The target is a DUF3105 domain-containing protein from Myxococcia, and the sequence used here may be just one domain of it. Its binding site is made mostly of loops, with a few residues contributed by helices.

Target sequence: MRWLVLVLAACGDSIGPRELHYDLGTCGVVDILDEEFGEHVPQATVIEWSTNPPASGPHFPLWAAWDRSYETLERGFWLHNAEHGAIILTYRCDEGCAPEIAQLEDVVRGFPVDPMCETPVKHRALVVNDPQLPDGVPFAAIAWGVTYAATCVDPVALAQFHRDFYARAPENFCADGAGLGGTPIE

Starting design, a minibinder of 63 residues: REFTEKEEKILLMIKLEQALYARILRSGDPNASIDGALYGLFDSREEFEEAYKLKSEFIRRLQ

Predicted structure:
Amino acid sequence: MRWLVLVLAACGDSIGPRELHYDLGTCGVVDILDEEFGEHVPQATVIEWSTNPPASGPHFPLWAAWDRSYETLERGFWLHNAEHGAIILTYRCDEGCAPEIAQLEDVVRGFPVDPMCETPVKHRALVVNDPQLPDGVPFAAIAWGVTYAATCVDPVALAQFHRDFYARAPENFCADGAGLGGTPIE
Amino acid sequence: REFTEKEEKILLMIKLEQALYARILRSGDPNASIDGALYGLFDSREEFEEAYKLKSEFIRRLQ
Repeated sequence: MRWLVLVLAACGDSIGPRELHYDLGTCGVVDILDEEFGEHVPQATVIEWSTNPPASGPHFPLWAAWDRSYETLERGFWLHNAEHGAIILTYRCDEGCAPEIAQLEDVVRGFPVDPMCETPVKHRALVVNDPQLPDGVPFAAIAWGVTYAATCVDPVALAQFHRDFYARAPENFCADGAGLGGTPIE
Repeated sequence: REFTEKEEKILLMIKLEQALYARILRSGDPNASIDGALYGLFDSREEFEEAYKLKSEFIRRLQ
């Protein structure tokens, strides 16, 4: 018992804030990245980020309306949502993934309602089609400065990612975003 | 709680950002300039960028 506690304490020290790259469940890996300066650039700007998917850096002046599922939304918009404390759940569907999209939307519905935010904003979360996700990464979750890259949808892992990283961005701002399409996640 | 001068500038930056965002949302301007107004709170670009990096940590301490 005492020896196992010392070993677990040493292993516990390798988990958490000091660990910048770790498995989260069996579907994916978290990477805690150096935060890049979040320059606001004009919407027509072609932005080159240091990672794929991006988790920080330059982005557009507008952000997207919260708590919606987007079949089309440029990275420059949802990266701004991440700067405001969002969790962005992304997918890339080469051959269709309607069941997985529904799972991601259900994950958002299960996030705690943020008492700081006023109706209709509840979760400050998005589900987004991201066709630029790398090959072999059909799913990702983004918080500012943090990526979770996954091969499958793991709702328990996504709930944990939310607990760990939600609202830890440079701004914690609930104001709803611009009307950029998408379907409400009710 | 008493804030340092740097922390006071970060608070002003957050308040100004929120006001600028509210204006930008109302206008819908895809090319709105935000950073120029924020630089005016600081003595240099380096001070501004340092404050930006520290915002996340500062906000977490307030929560």

All structures and outcomes here were computed, so each change in binding is a prediction rather than a measurement.

In the starting model, the binder's first helix set Tyr21 among the target's His40, Trp63, His80, His84, Glu171 and Phe173. The following loop and second helix lay along the target's Glu39 to Gln43, while the third helix met its Phe37, Glu83 and the stretch from Arg168 to Glu171. Each trial edited the best design so far and was compared with it.

Trial 1 made Arg60Ala in the third helix, and predicted affinity decreased sharply. The arginine had rested against the target's Arg168, despite their like charges. The variant could not be placed reliably on the target, leaving the cause unclear, but removing an apparent repulsion did not help. The edit was dropped.

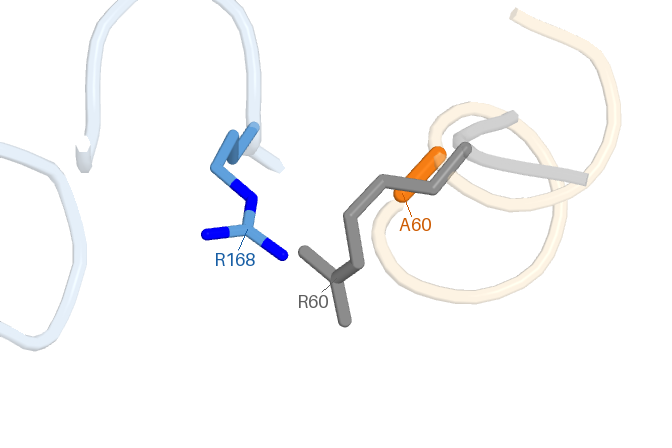
Arg60Ala laid onto the earlier pose, with the old side chain in gray, the new one in orange and the target's Arg168 in blue. The close-ups each come from a single predicted structure, whose polar contacts are dashed; a bond that most other predictions lack is treated as absent in the text.

Trial 2 combined Pro30Leu in the loop with Tyr52Gln in the third helix, for a large predicted loss. Pro30 had touched the target's Gln43 and shared a backbone hydrogen bond with it. Tyr52 had lain against the target's Phe37, Glu83 and Pro170, hydrogen bonding to Glu83 and the Gly38 backbone. Glutamine may be a poor substitute for that broad ring, but no dependable structure emerged and the edits could not be separated. Neither was kept.

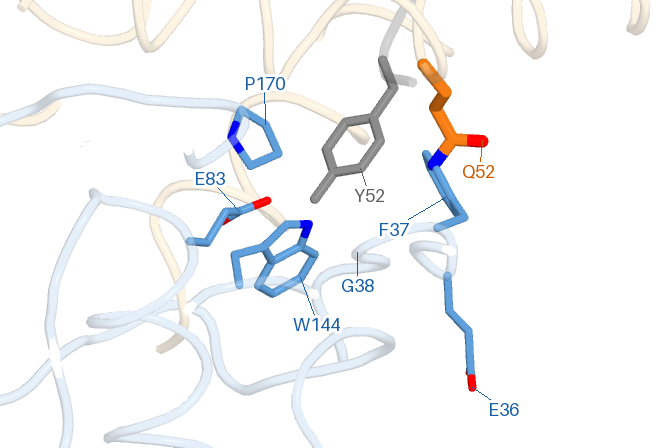
Tyr52Gln laid onto the earlier pose, with the target's Phe37, Gly38, Glu83 and Pro170.

In trial 3, Glu49Thr in the third helix left predicted affinity essentially unchanged. Glutamate had touched the target's Phe37, whereas threonine found no lasting partner. Contacts elsewhere with the target's Leu62, Ala178 and Gln43 backbone also slipped, suggesting that this design could spare them. Glu49 stayed.

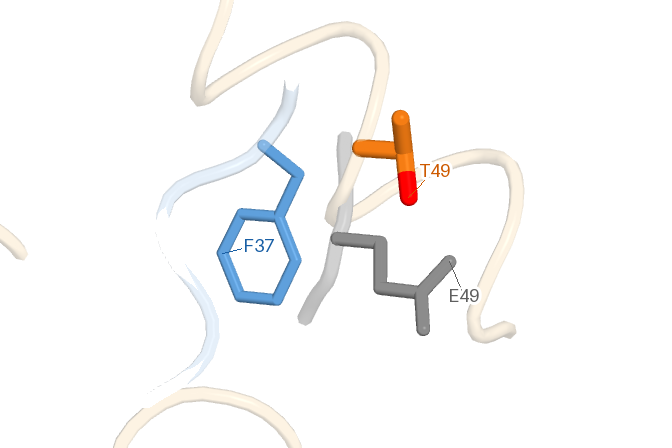
Glu49Thr beside the target's Phe37.

Trial 4 paired Leu25Ile in the first helix with Asp29Phe in the loop, and predicted affinity was lower. Leu25 had sat against the target's Trp63, Gly177 and Ala178, while Asp29 only grazed its Leu62. The new complex was too uncertain to show which edit mattered, and the pair was set aside.

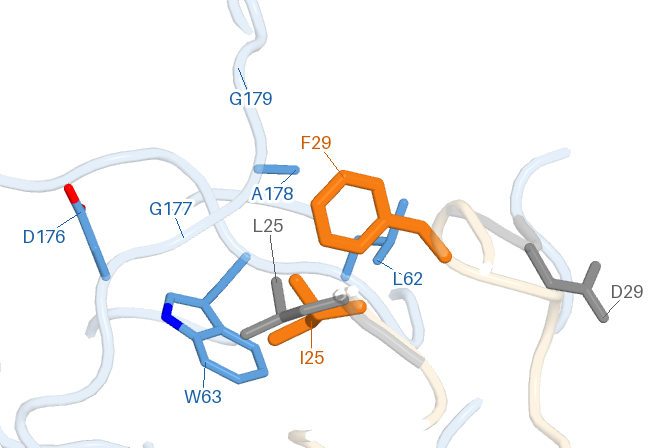
Leu25Ile and Asp29Phe laid onto the earlier pose, with the target's Leu62, Trp63, Gly177 and Ala178.

Trial 5 introduced Asn31Tyr in the loop and Arg60Trp in the third helix, giving a predicted loss. Asn31 had contacted the target's Pro42, and Arg60 its Arg168. Aromatic rings can stack on both proline and arginine, but the model offered no trustworthy arrangement in which to check this. Both edits were discarded.

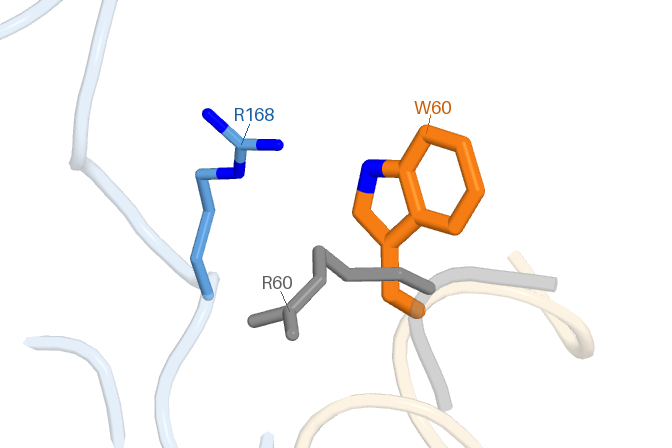
Arg60Trp laid onto the earlier pose, near the target's Arg168.

Trial 6 made Leu25Ile alone, and predicted affinity increased greatly. Isoleucine kept contact with the target's Trp63 and Gly177 but not Ala178. Elsewhere, the binder's Asp35 settled against the target's His40, while contacts with the target's Leu62, Pro42 and Pro61 fell away. These shifts do not readily explain the gain, though a side chain branching nearer the backbone may fit this surface better. The result also pointed to Asp29Phe as the harmful edit in trial 4. Ile25 was carried forward.

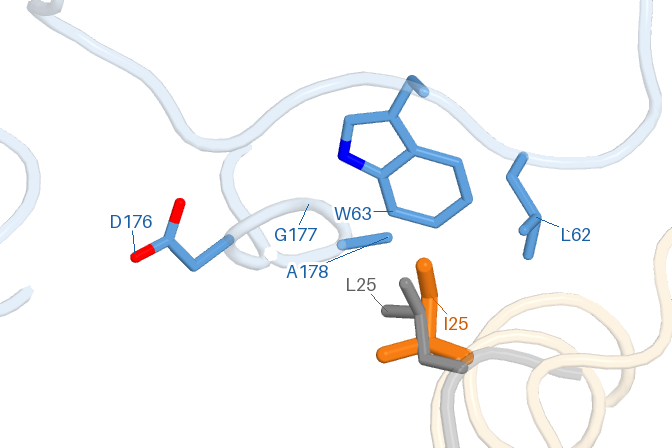
Leu25Ile with the target's Leu62, Trp63, Gly177 and Ala178.

With Arg45Tyr in the third helix, trial 7 produced a large predicted loss. Arg45 had no consistent partner on the target, and the variant's position was unresolved, so contacts give no explanation. The arginine, which was retained, might support the binder's own fold or charge balance.

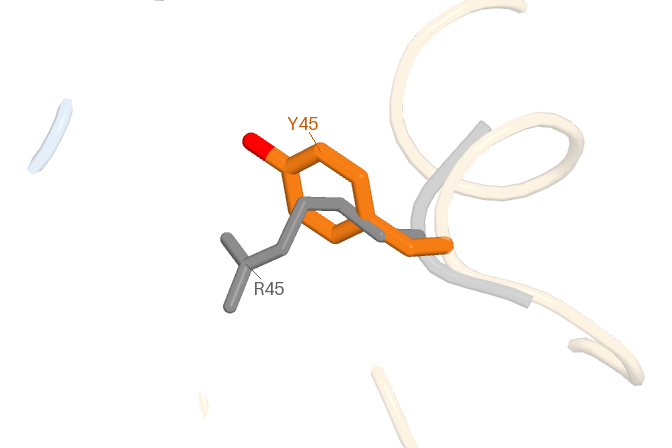
Arg45Tyr laid onto the earlier pose, with no target residue close enough to draw.

Trial 8 made Tyr21Asn in the first helix, and predicted affinity was much lower. Tyrosine had hydrogen bonded to the target's His40, His80 and Glu171, with its ring nestled among these and Trp63, His84 and Phe173. Asparagine still touched the latter three and bonded to Glu171, but no longer reached His40 or His80. The binder also lost a hydrogen bond from Asp35 to the target's His40, and the salt bridge from Lys55 to the target's Glu171. A short polar side chain apparently could not span this pocket, and Tyr21 stayed.

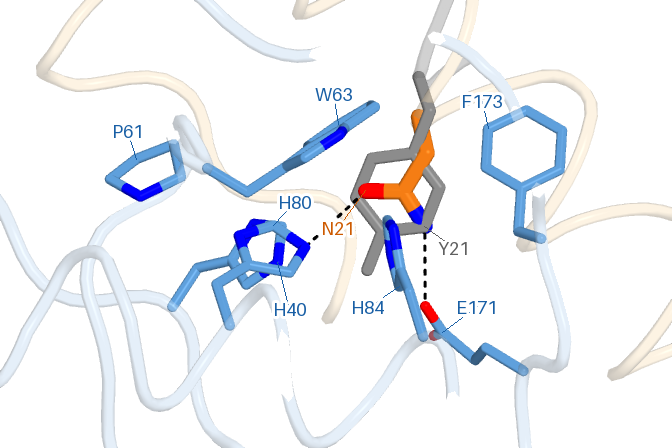
Tyr21Asn among the target's His40, Trp63, His80, His84, Glu171 and Phe173.

Trial 9 combined Pro30Gly in the loop with Ser56Arg in the third helix, for a large predicted gain. Gly30 preserved the backbone hydrogen bond to the target's Gln43, though without proline's ring contact. Serine had only skimmed the target, whereas Arg56 formed a salt bridge with its Glu35, hydrogen bonded to the backbone of Arg168, Ala169 and Pro170, and lay along the latter two. The binder also regained contact with the target's Leu62 and Pro61, while giving up some others, including the bond from Tyr52 to the target's Gly38. Arginine's reach and positive charge offer a plausible explanation, but neither edit was tested alone. Both entered the best design so far.

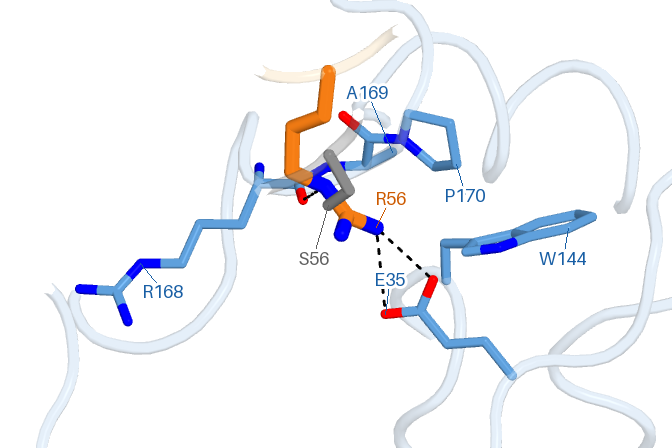
Ser56Arg with the target's Glu35, Arg168, Ala169 and Pro170.

In trial 10, the loop edit Asp29Leu decreased predicted affinity steeply. Aspartate had only brushed the target's Pro61 and Leu62, and the variant had no reliable placement. As with phenylalanine earlier, a hydrophobic replacement fared poorly, perhaps because aspartate helps shape the loop or keep it facing water. Asp29 remained.

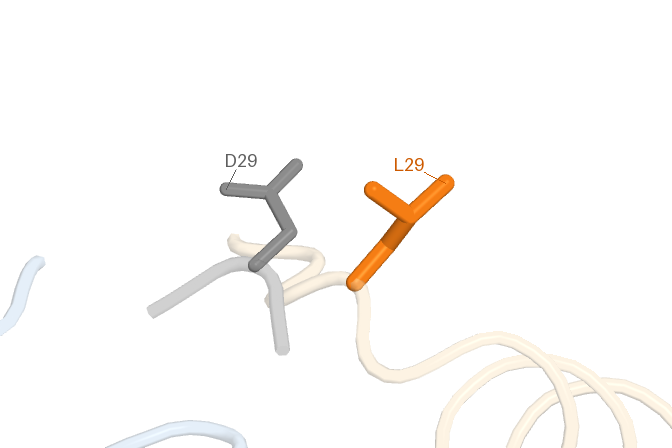
Asp29Leu laid onto the earlier pose, with no target residue near enough to show.

Trial 11 joined Tyr21His in the first helix to Asp35Gln in the second, and predicted affinity was far lower. His21 retained much of the ring contact and the hydrogen bonds to the target's His80 and Glu171, but lost the bond to His40. Asp35 had bonded to both the side chain and backbone of that same histidine, whereas Gln35 leaned on the target's Phe37 and Glu39. Losing the bonds to His40 probably outweighed any relief of repulsion from Glu39, although each edit's share is unknown. Neither was adopted.

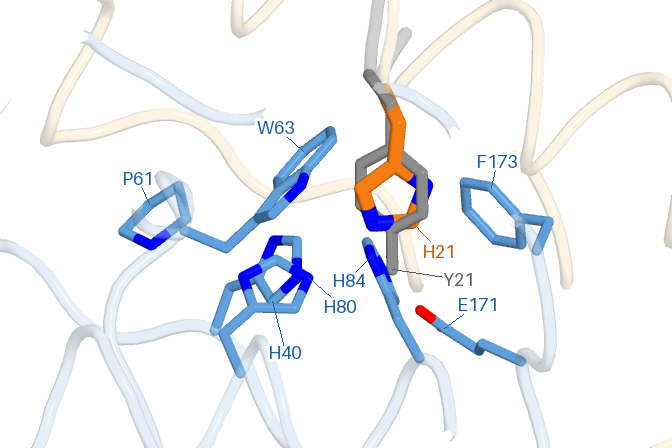
Tyr21His among the target's His40, Trp63, His80, His84, Glu171 and Phe173.

Trial 12 made Ile25Leu, restoring the original residue, and brought a predicted loss. In this background both side chains touched the target's Trp63, Gly177 and Ala178, so the contacts did not distinguish them. The direction agreed with trial 6, suggesting a preference of shape, and Ile25 was kept.

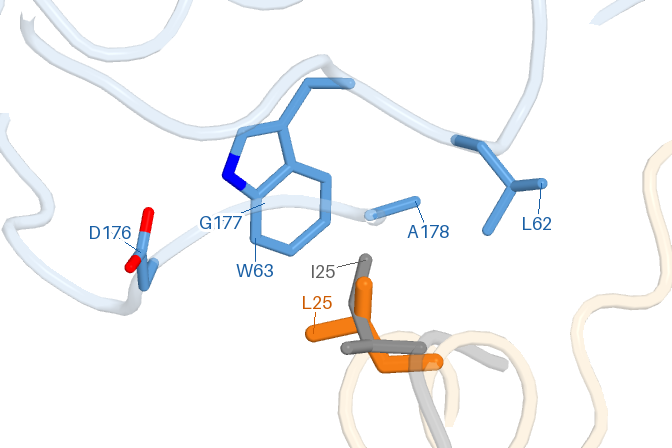
Ile25Leu with the target's Trp63, Gly177 and Ala178.

Trial 13 paired Ile24Leu in the first helix with Arg45Tyr in the third, and predicted affinity decreased greatly. Ile24 had pressed against the target's Leu62, but leucine scarcely reached it or Pro61. Either residue at binder position 45 merely grazed the target's Phe37. Since Arg45Tyr had already been costly alone, the loss cannot be assigned to Ile24Leu. Both were dropped.

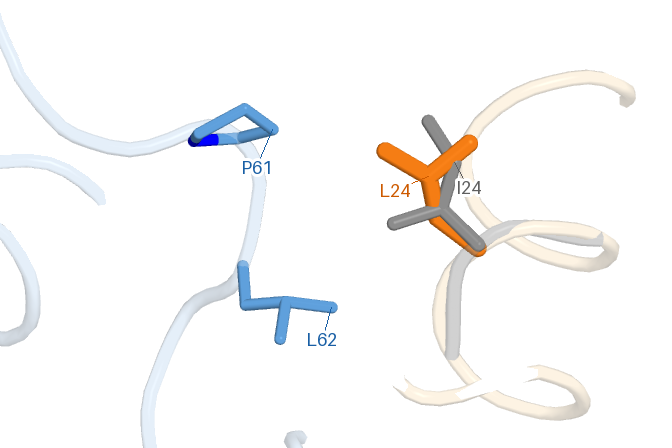
Ile24Leu beside the target's Pro61 and Leu62.

Ile24Tyr, the only edit in trial 14, gave a large predicted loss. Despite its size, tyrosine made only glancing contact with the target's Leu62, and the binder's Tyr21 no longer rested against the target's His40. A compact hydrophobic side chain seemed better suited here, with the ring possibly disturbing the neighbouring pocket. Ile24 stayed.

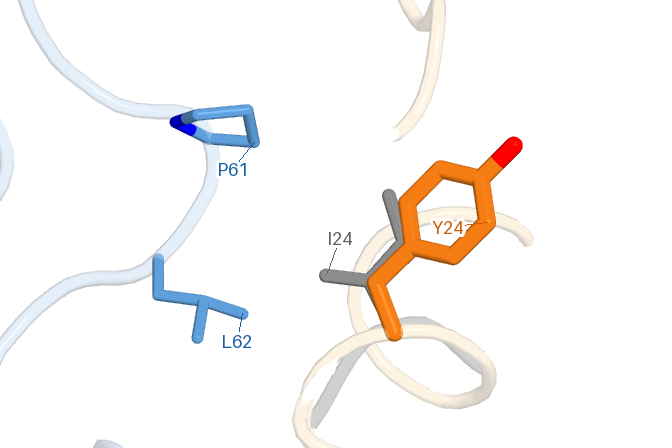
Ile24Tyr beside the target's Pro61 and Leu62.

Trial 15 introduced Asp29Phe in the loop and Lys55Arg in the third helix, and predicted affinity was much lower. Lys55 had lain against the target's Glu171 and formed a salt bridge with it. Arginine keeps that charge, but the model was too uncertain to show whether the bridge survived. Earlier trials cast suspicion on Asp29Phe, leaving the effect of Lys55Arg unknown. Neither was carried forward.

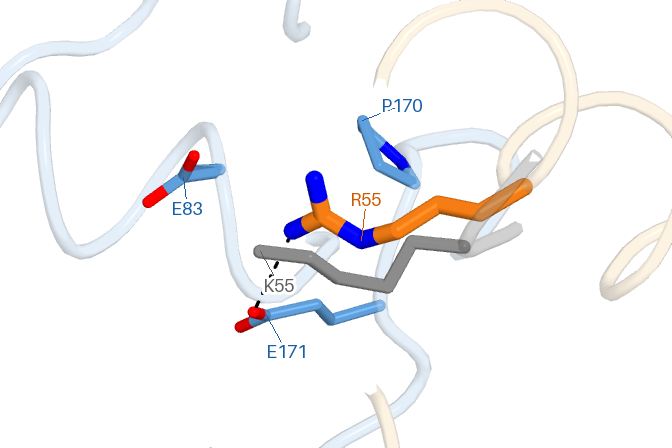
Lys55Arg laid onto the earlier pose, with the target's Glu83, Pro170 and Glu171.

Trial 16 made Tyr21Val in the first helix, and the predicted loss was large. No dependable complex was obtained, but valine has neither the ring that met the target's Trp63 and Phe173 nor a hydroxyl to offer its polar residues. It probably left the pocket underfilled, and the edit was discarded.

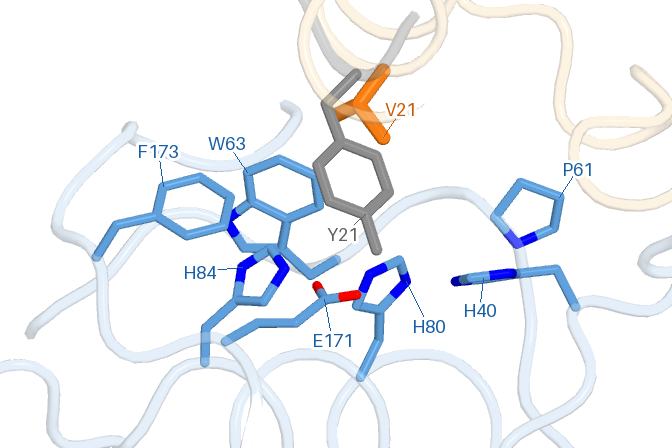
Tyr21Val laid onto the earlier pose, among the target's His40, Trp63, His80, His84, Glu171 and Phe173.

The best design overall came from trial 9 and carried Leu25Ile, Pro30Gly and Ser56Arg. Its predicted affinity was far higher than the starting design's, and its interface was modelled with confidence.

Final design: REFTEKEEKILLMIKLEQALYARIIRSGDGNASIDGALYGLFDSREEFEEAYKLKREFIRRLQ

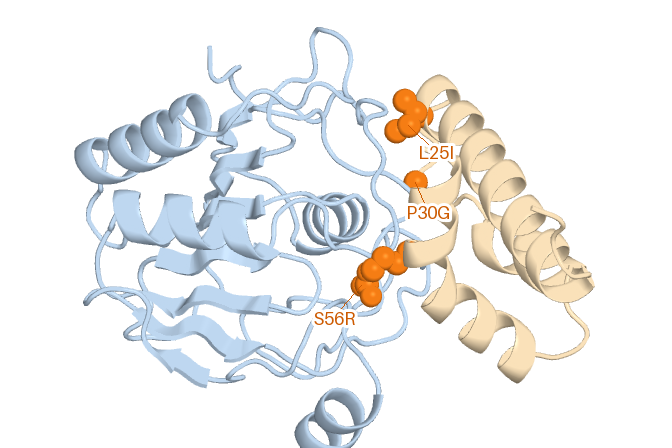
The whole final complex, with the target in pale blue, the binder in pale orange and the side chains changed by Leu25Ile, Pro30Gly and Ser56Arg as orange spheres.

Against this target, the predictions favored a binder centred on Tyr21, whose ring filled an aromatic pocket while it hydrogen bonded to the target's His40, His80 and Glu171. Beside it they favored isoleucine at binder positions 24 and 25, facing the target's Leu62 and Trp63, and the best design kept Asp35 bonded to the target's His40. On the binder's third helix, the favored arrangement had aromatic Tyr52 bonded to the target's Glu83, with long, positive Lys55 and Arg56 reaching the target's Glu171 and Glu35. In the loop, Gly30 sufficed for a backbone bond to the target's Gln43. The evidence for binder positions 30, 35, 52, 55 and 56 came only from paired edits.

The predictions argued against shorter side chains at binder position 21, a bulky ring at 24 and hydrophobic residues at 29. They also favored leaving the binder's Arg45 and Arg60 in place, even though one hardly met the target and the other sat beside a like charge.